The target is a bacterial protein with a 2Fe-2S ferredoxin-type domain. Its binding site is made mostly of loops, with a short stretch of helix and a couple of strand residues.

Target sequence: MPKVRFLQNGQVKEVEAKEGDSILQIALDAGIPMEHACGGNGFCTTCMCHVKEGMENLSPRNDREENMGVMNDPERLSCQAQVQGDVEVEVIEY

The starting design, a 63-residue minibinder: SLSERERRENKHVVRAVRKVYLYFREKGDAEKIRIGLRQLVEGAGWSRDIVYRVFRAVVEEYQ

The predicted pose of the binder on its target:
């Protein structure tokens, strides 16, 4: 099973994830708060995170990320990026 | 322009509008800016008044 490391406030929380789940879904299921004002539909940027390691282990960037201008490394919309292998993600807080 | 309170209450809007504007301004794609702003209103359900007032403020900030 893929392992997702969430970096938040200088601390790391590692979660086992189902392949294909979005970073957002994995975080919410594990009790890690992430903003998702549009409900996880890729229509805003509040779920944006920074991928520290394992960008190649996420699903390709999609049209929804492009429409929100989220196309440059290390940025991904956590609601749109599906986990396919081990990844390390920094949680961006408001 | 936006009041300081409005900016604090709408940090998420400011961040989203800034992201859309700067990315597509660099690409020279004004139509994608319009589409992105509409999506923030219609898709995210954010106030049209706030989104567009934020947009004007962001444009002025990066002139």
């Amino acid at each position: 099973m893929p392992k997702v490391r969430f970096l938040q406030n200088g601390q790391v929380k590692e979660v086992e994830a189902k392949e294909g789940d979005s970073i957002l879904q994995i975080a919410l299921d594990a009790g890690i708060p992430m903003e998702h004002a549009c409900g996880g539909n890729g229509f805003c940027t509040t779920c944006m995170c920074h991928v520290k390691e394992g960008m190649e282990n996420l699903s390709p960037r999609n049209d929804r990320e492009e429409n929100m201008g989220v196309m440059n490394d290390p940025e991904r919309l956590s609601c749109q990026a599906q986990v396919q292998g081990d990844v390390e993600v920094e949680v961006i807080e408001y | 322009s936006l009041s300081e309170r409005e900016r604090r209450e709408n940090k998420h809007v400011v961040r989203a509008v800034r992201k859309v504007y700067l990315y597509f301004r660099e690409k020279g794609d004004a139509e994608k800016i319009r589409i992105g702003l509409r999506q923030l209103v219609e898709g995210a359900g954010w106030s049209r008044d706030i989104v567009y007032r934020v947009f004007r403020a962001v444009v002025e900030e990066y002139q």

The binder meets the site with its first two helices and a loop. Each trial mutates the best binder so far, which we'll call the working design. All structures and binding effects here come from computation rather than measurement.

For Ala44 to Gly, in the binder's second helix, predicted binding is far lower. The alanine only grazes the target's Ala37, Cys38, Phe43 and Cys44, yet without it the binder cannot be placed reliably. Glycine removes a methyl group and tends to loosen helices, and either could matter.

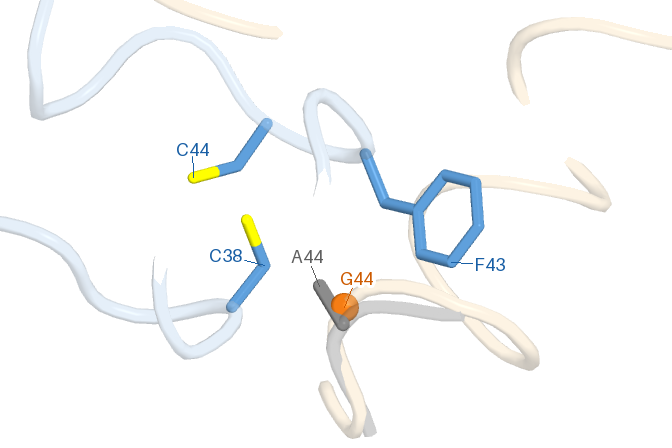
Ala44 to Gly overlaid on the earlier pose, with the old side chain gray, the new residue orange and the target's Cys38, Phe43 and Cys44 blue. The close-ups each come from a single predicted structure, whose polar contacts are dashed; the discussion ignores those that don't recur across predictions.

Ala16 to Glu, in the first helix: a much worse binder in the prediction. Alanine rests against the target's Thr45, while the glutamate variant finds no convincing fit. There may be too little room for a long, charged side chain.

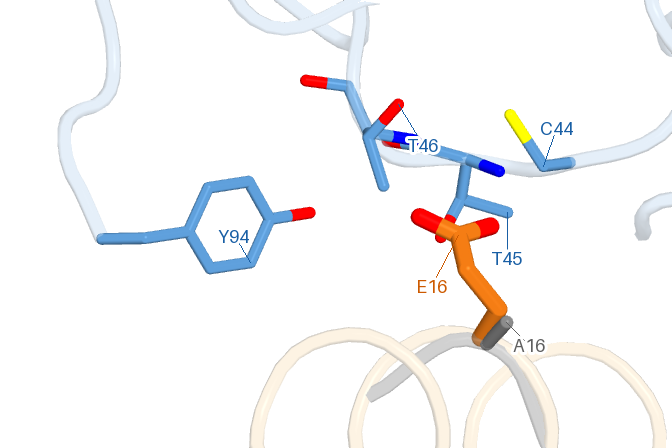
Ala16 to Glu overlaid on the earlier pose, beside the target's Cys44, Thr45, Thr46 and Tyr94.

Changing Gln39 to Glu, in the second helix, is expected to improve binding greatly. Glutamine brushes the target's Phe43, Asn67 and Met68, whereas glutamate settles against Phe43 and Met68. The binder's Lys32 trades a hydrogen bond to target Asn67 for a salt bridge with Glu66, its Phe24 shifts from target Asn67 to Gly69, and its Ala44 now packs against target Phe43. Since glutamine and glutamate are similar in size, the charge may help the binder seat differently. This becomes the working design.

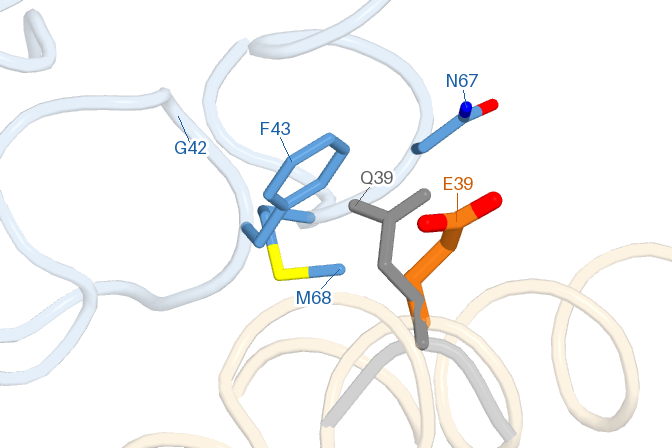
Gln39 to Glu with the target's Gly42, Phe43, Asn67 and Met68.

With Val14 to Tyr and Val20 to Ile together in the first helix, modelled binding is stronger. Position 14 has no lasting target contact before or after. Position 20 stays against the target's Met68, and the binder's Phe24 moves from target Gly69 to Glu66. Isoleucine's extra carbon could fill the space beside the methionine better, but neither mutation is tested alone. Both carry forward.

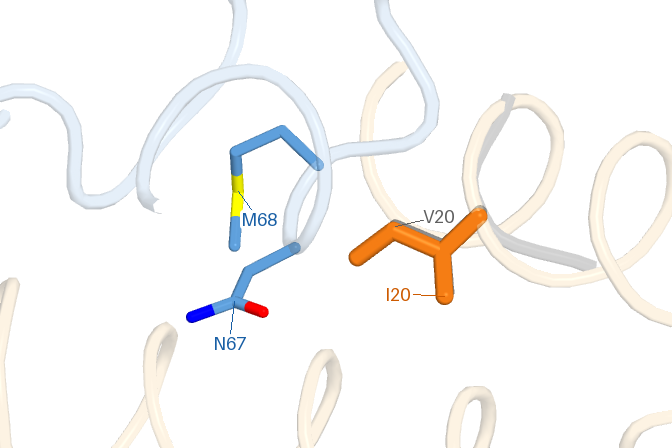
Val20 to Ile with the target's Asn67 and Met68.

For Gly43 to Ile, in the second helix, computed binding is much lower. Glycine lies just within reach of the target's Phe43, and isoleucine leaves no dependable model of the complex. A branched side chain probably crowds the aromatic ring.

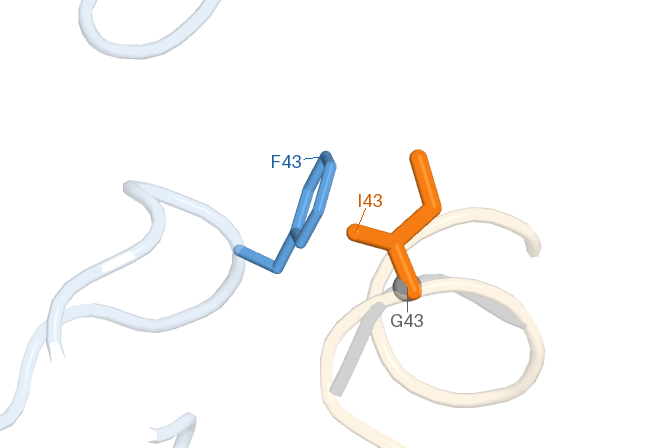
Gly43 to Ile overlaid on the earlier pose, beside the target's Phe43.

Lys19 to Arg, in the first helix: a far weaker predicted binder. Lysine lies along the target's Thr45, Gly69 and Val70 and forms a salt bridge with Glu75. Arginine keeps that bridge, reaches Met48 and hydrogen bonds to the Gly69 backbone, but gives up Thr45 and Val70. The charge is unchanged, which suggests that lysine's slimmer shape matters.

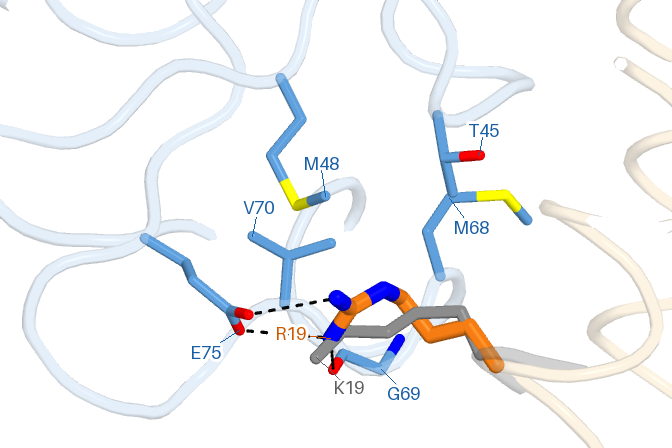
Lys19 to Arg with the target's Thr45, Met48, Gly69, Val70 and Glu75.

Mutating Phe24 to His, also in the first helix, is predicted to compromise binding. Both rings touch the target's Glu66, and histidine adds a hydrogen bond to its backbone. The binder's Glu39 also gains one to target Asn67. However, binder Arg15 loses a salt bridge with target Glu35, and binder Lys19 leaves target Thr45 and Gly69. Those losses may outweigh the new bonds.

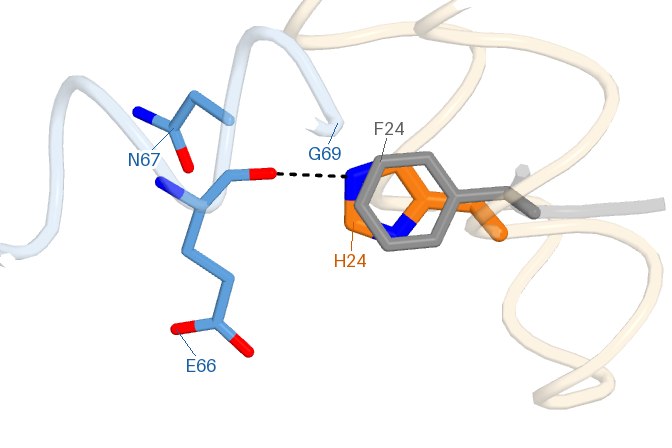
Phe24 to His with the target's Glu66, Asn67 and Gly69.

With Ala16 to Asn in place, expected binding is far weaker than for the working design. Asparagine keeps the contact with the target's Thr45 and adds hydrogen bonds to its side chain and backbone, but the binder's Lys19 comes away from target Thr45 and Gly69. The amide may be bulky enough to disturb this neighbour, one helical turn along.

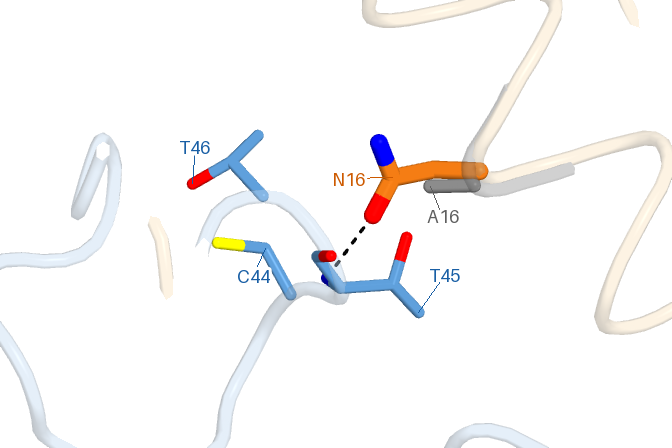
Ala16 to Asn with the target's Cys44, Thr45 and Thr46.

For Glu39 to Ala, predicted binding falls sharply. Glutamate lies against the target's Phe43 and Met68, and the alanine variant has no clear docking position. Losing both reach and charge is a plausible cause.

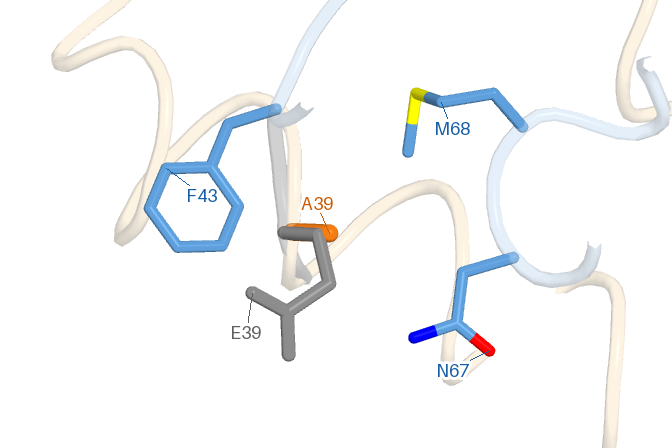
Glu39 to Ala overlaid on the earlier pose, beside the target's Phe43, Asn67 and Met68.

Ala44 to Asp: a much poorer binder, as modelled. In the working design, this alanine nestles against the target's Cys38 and Phe43. Aspartate yields no trustworthy complex, perhaps because burying a charge against these nonpolar side chains is costly.

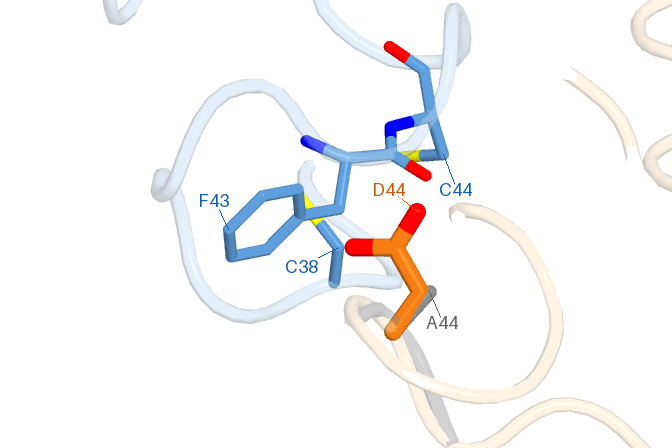
Ala44 to Asp overlaid on the earlier pose, beside the target's Cys38, Phe43 and Cys44.

Switching Glu39 to Arg is expected to damage binding severely. Where glutamate fits against the target's Phe43 and Met68, arginine brings extra bulk and the opposite charge, and no reliable arrangement emerges. With glutamine and alanine also behind, the position seems to favor a medium-length acidic side chain.

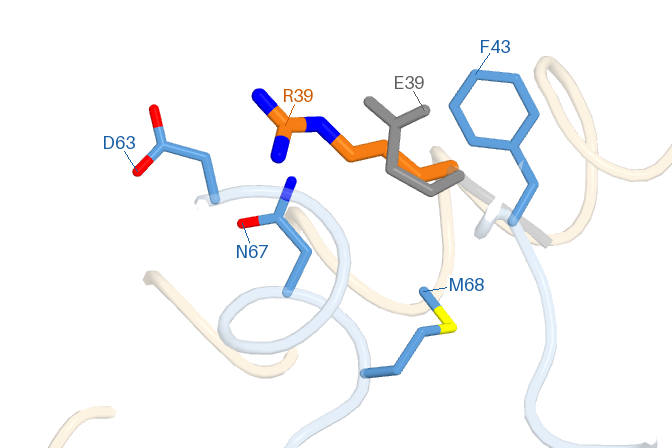
Glu39 to Arg overlaid on the earlier pose, beside the target's Phe43, Asp63, Asn67 and Met68.

With Lys32 to His in the second helix, computed binding is about the same. Lysine's salt bridge to the target's Glu66 gives way to packing against Glu66 and Asn67, plus a hydrogen bond to Asn67. One set of contacts apparently compensates for the other, and the working design keeps lysine.

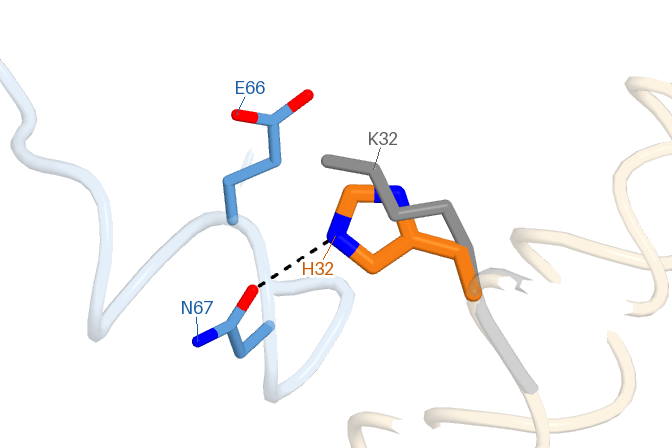
Lys32 to His with the target's Glu66 and Asn67.

For Leu40 to Ala, in the second helix, modelled binding is far lower. Leucine spans the target's Cys44 and Met68, and the shortened variant cannot be docked with confidence. Alanine likely leaves a gap in the hydrophobic part of the interface.

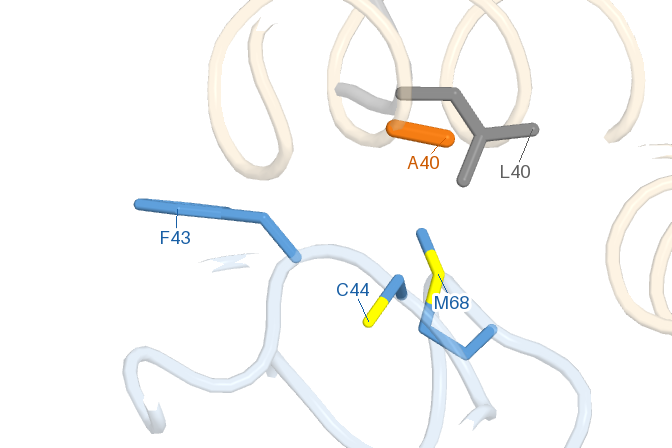
Leu40 to Ala overlaid on the earlier pose, beside the target's Phe43, Cys44 and Met68.

Ala16 to Ser: a better predicted binder. Serine stays against the target's Thr45 and adds hydrogen bonds to its side chain and backbone, while the binder's Phe24 gains contact with target Gly69. Asparagine bonds to Thr45 too, but serine does so without costing binder Lys19 any contacts, probably because it is smaller. Serine joins the working design.

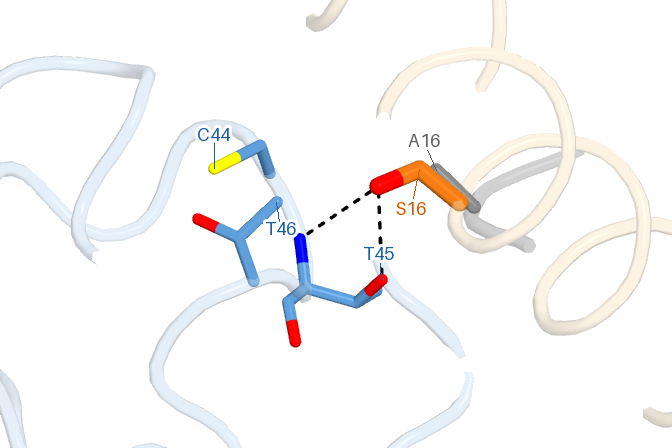
Ala16 to Ser with the target's Cys44, Thr45 and Thr46.

Changing Gly43 to Val is predicted to weaken binding greatly. Valine turns a glancing contact with the target's Phe43 into real packing, and the binder's Phe24, Lys32 and Glu39 pick up contacts with target Asn67. But binder Leu40 loses target Met68. As with isoleucine, added bulk here may prop the second helix away from its seat.

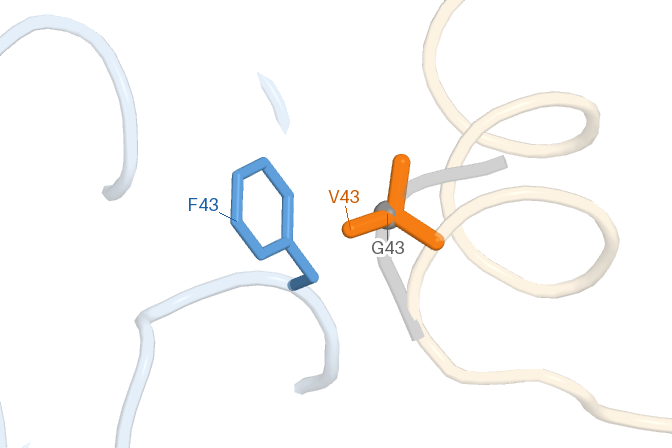
Gly43 to Val with the target's Phe43.

With Arg18 to Lys in the first helix, expected binding is essentially unchanged. Neither side chain makes a persistent contact with the target, and both are positively charged, which fits the neutral result. Arginine stays.

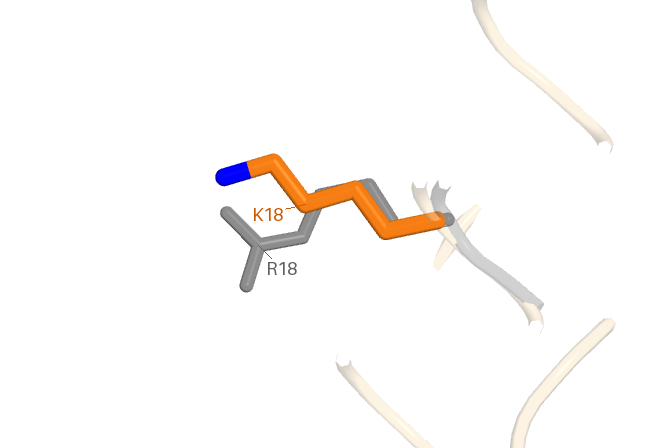
Arg18 to Lys, with no target residue close enough to be drawn.

The best design overall carries Val14 to Tyr, Ala16 to Ser, Val20 to Ile and Gln39 to Glu, and is predicted to bind far better than the start.

Its sequence: SLSERERRENKHVYRSVRKIYLYFREKGDAEKIRIGLRELVEGAGWSRDIVYRVFRAVVEEYQ

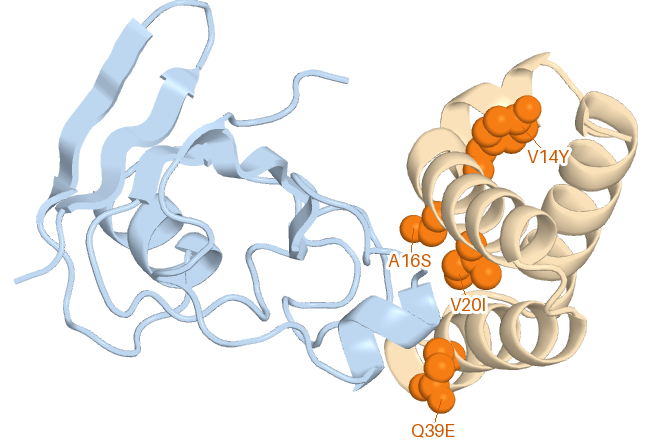
The whole final complex, with the target pale blue, the binder pale orange and the side chains that differ from the start as orange spheres.

For this target, the predictions favor close packing around its Phe43, Cys44 and Met68. On the binder's second helix, that means glutamate at 39, a sizeable hydrophobic residue such as leucine at 40, glycine at 43 and alanine at 44. On the first helix, they favor a small hydrogen-bonding serine at 16 for target Thr45, lysine at 19 for target Val70 and Glu75, and phenylalanine over histidine at 24. The binder's Arg15, Ile20, Tyr23 and Trp46 also line the interface, though none is tested alone, while position 32 tolerates histidine and 18 tolerates lysine.

The changes to avoid in the binder are bulk at 16 or 43, arginine at 19 or 39, aspartate at 44, and trimming the side chain at 39, 40 or 44. Extra hydrogen bonds appear to help only when the surrounding packing survives.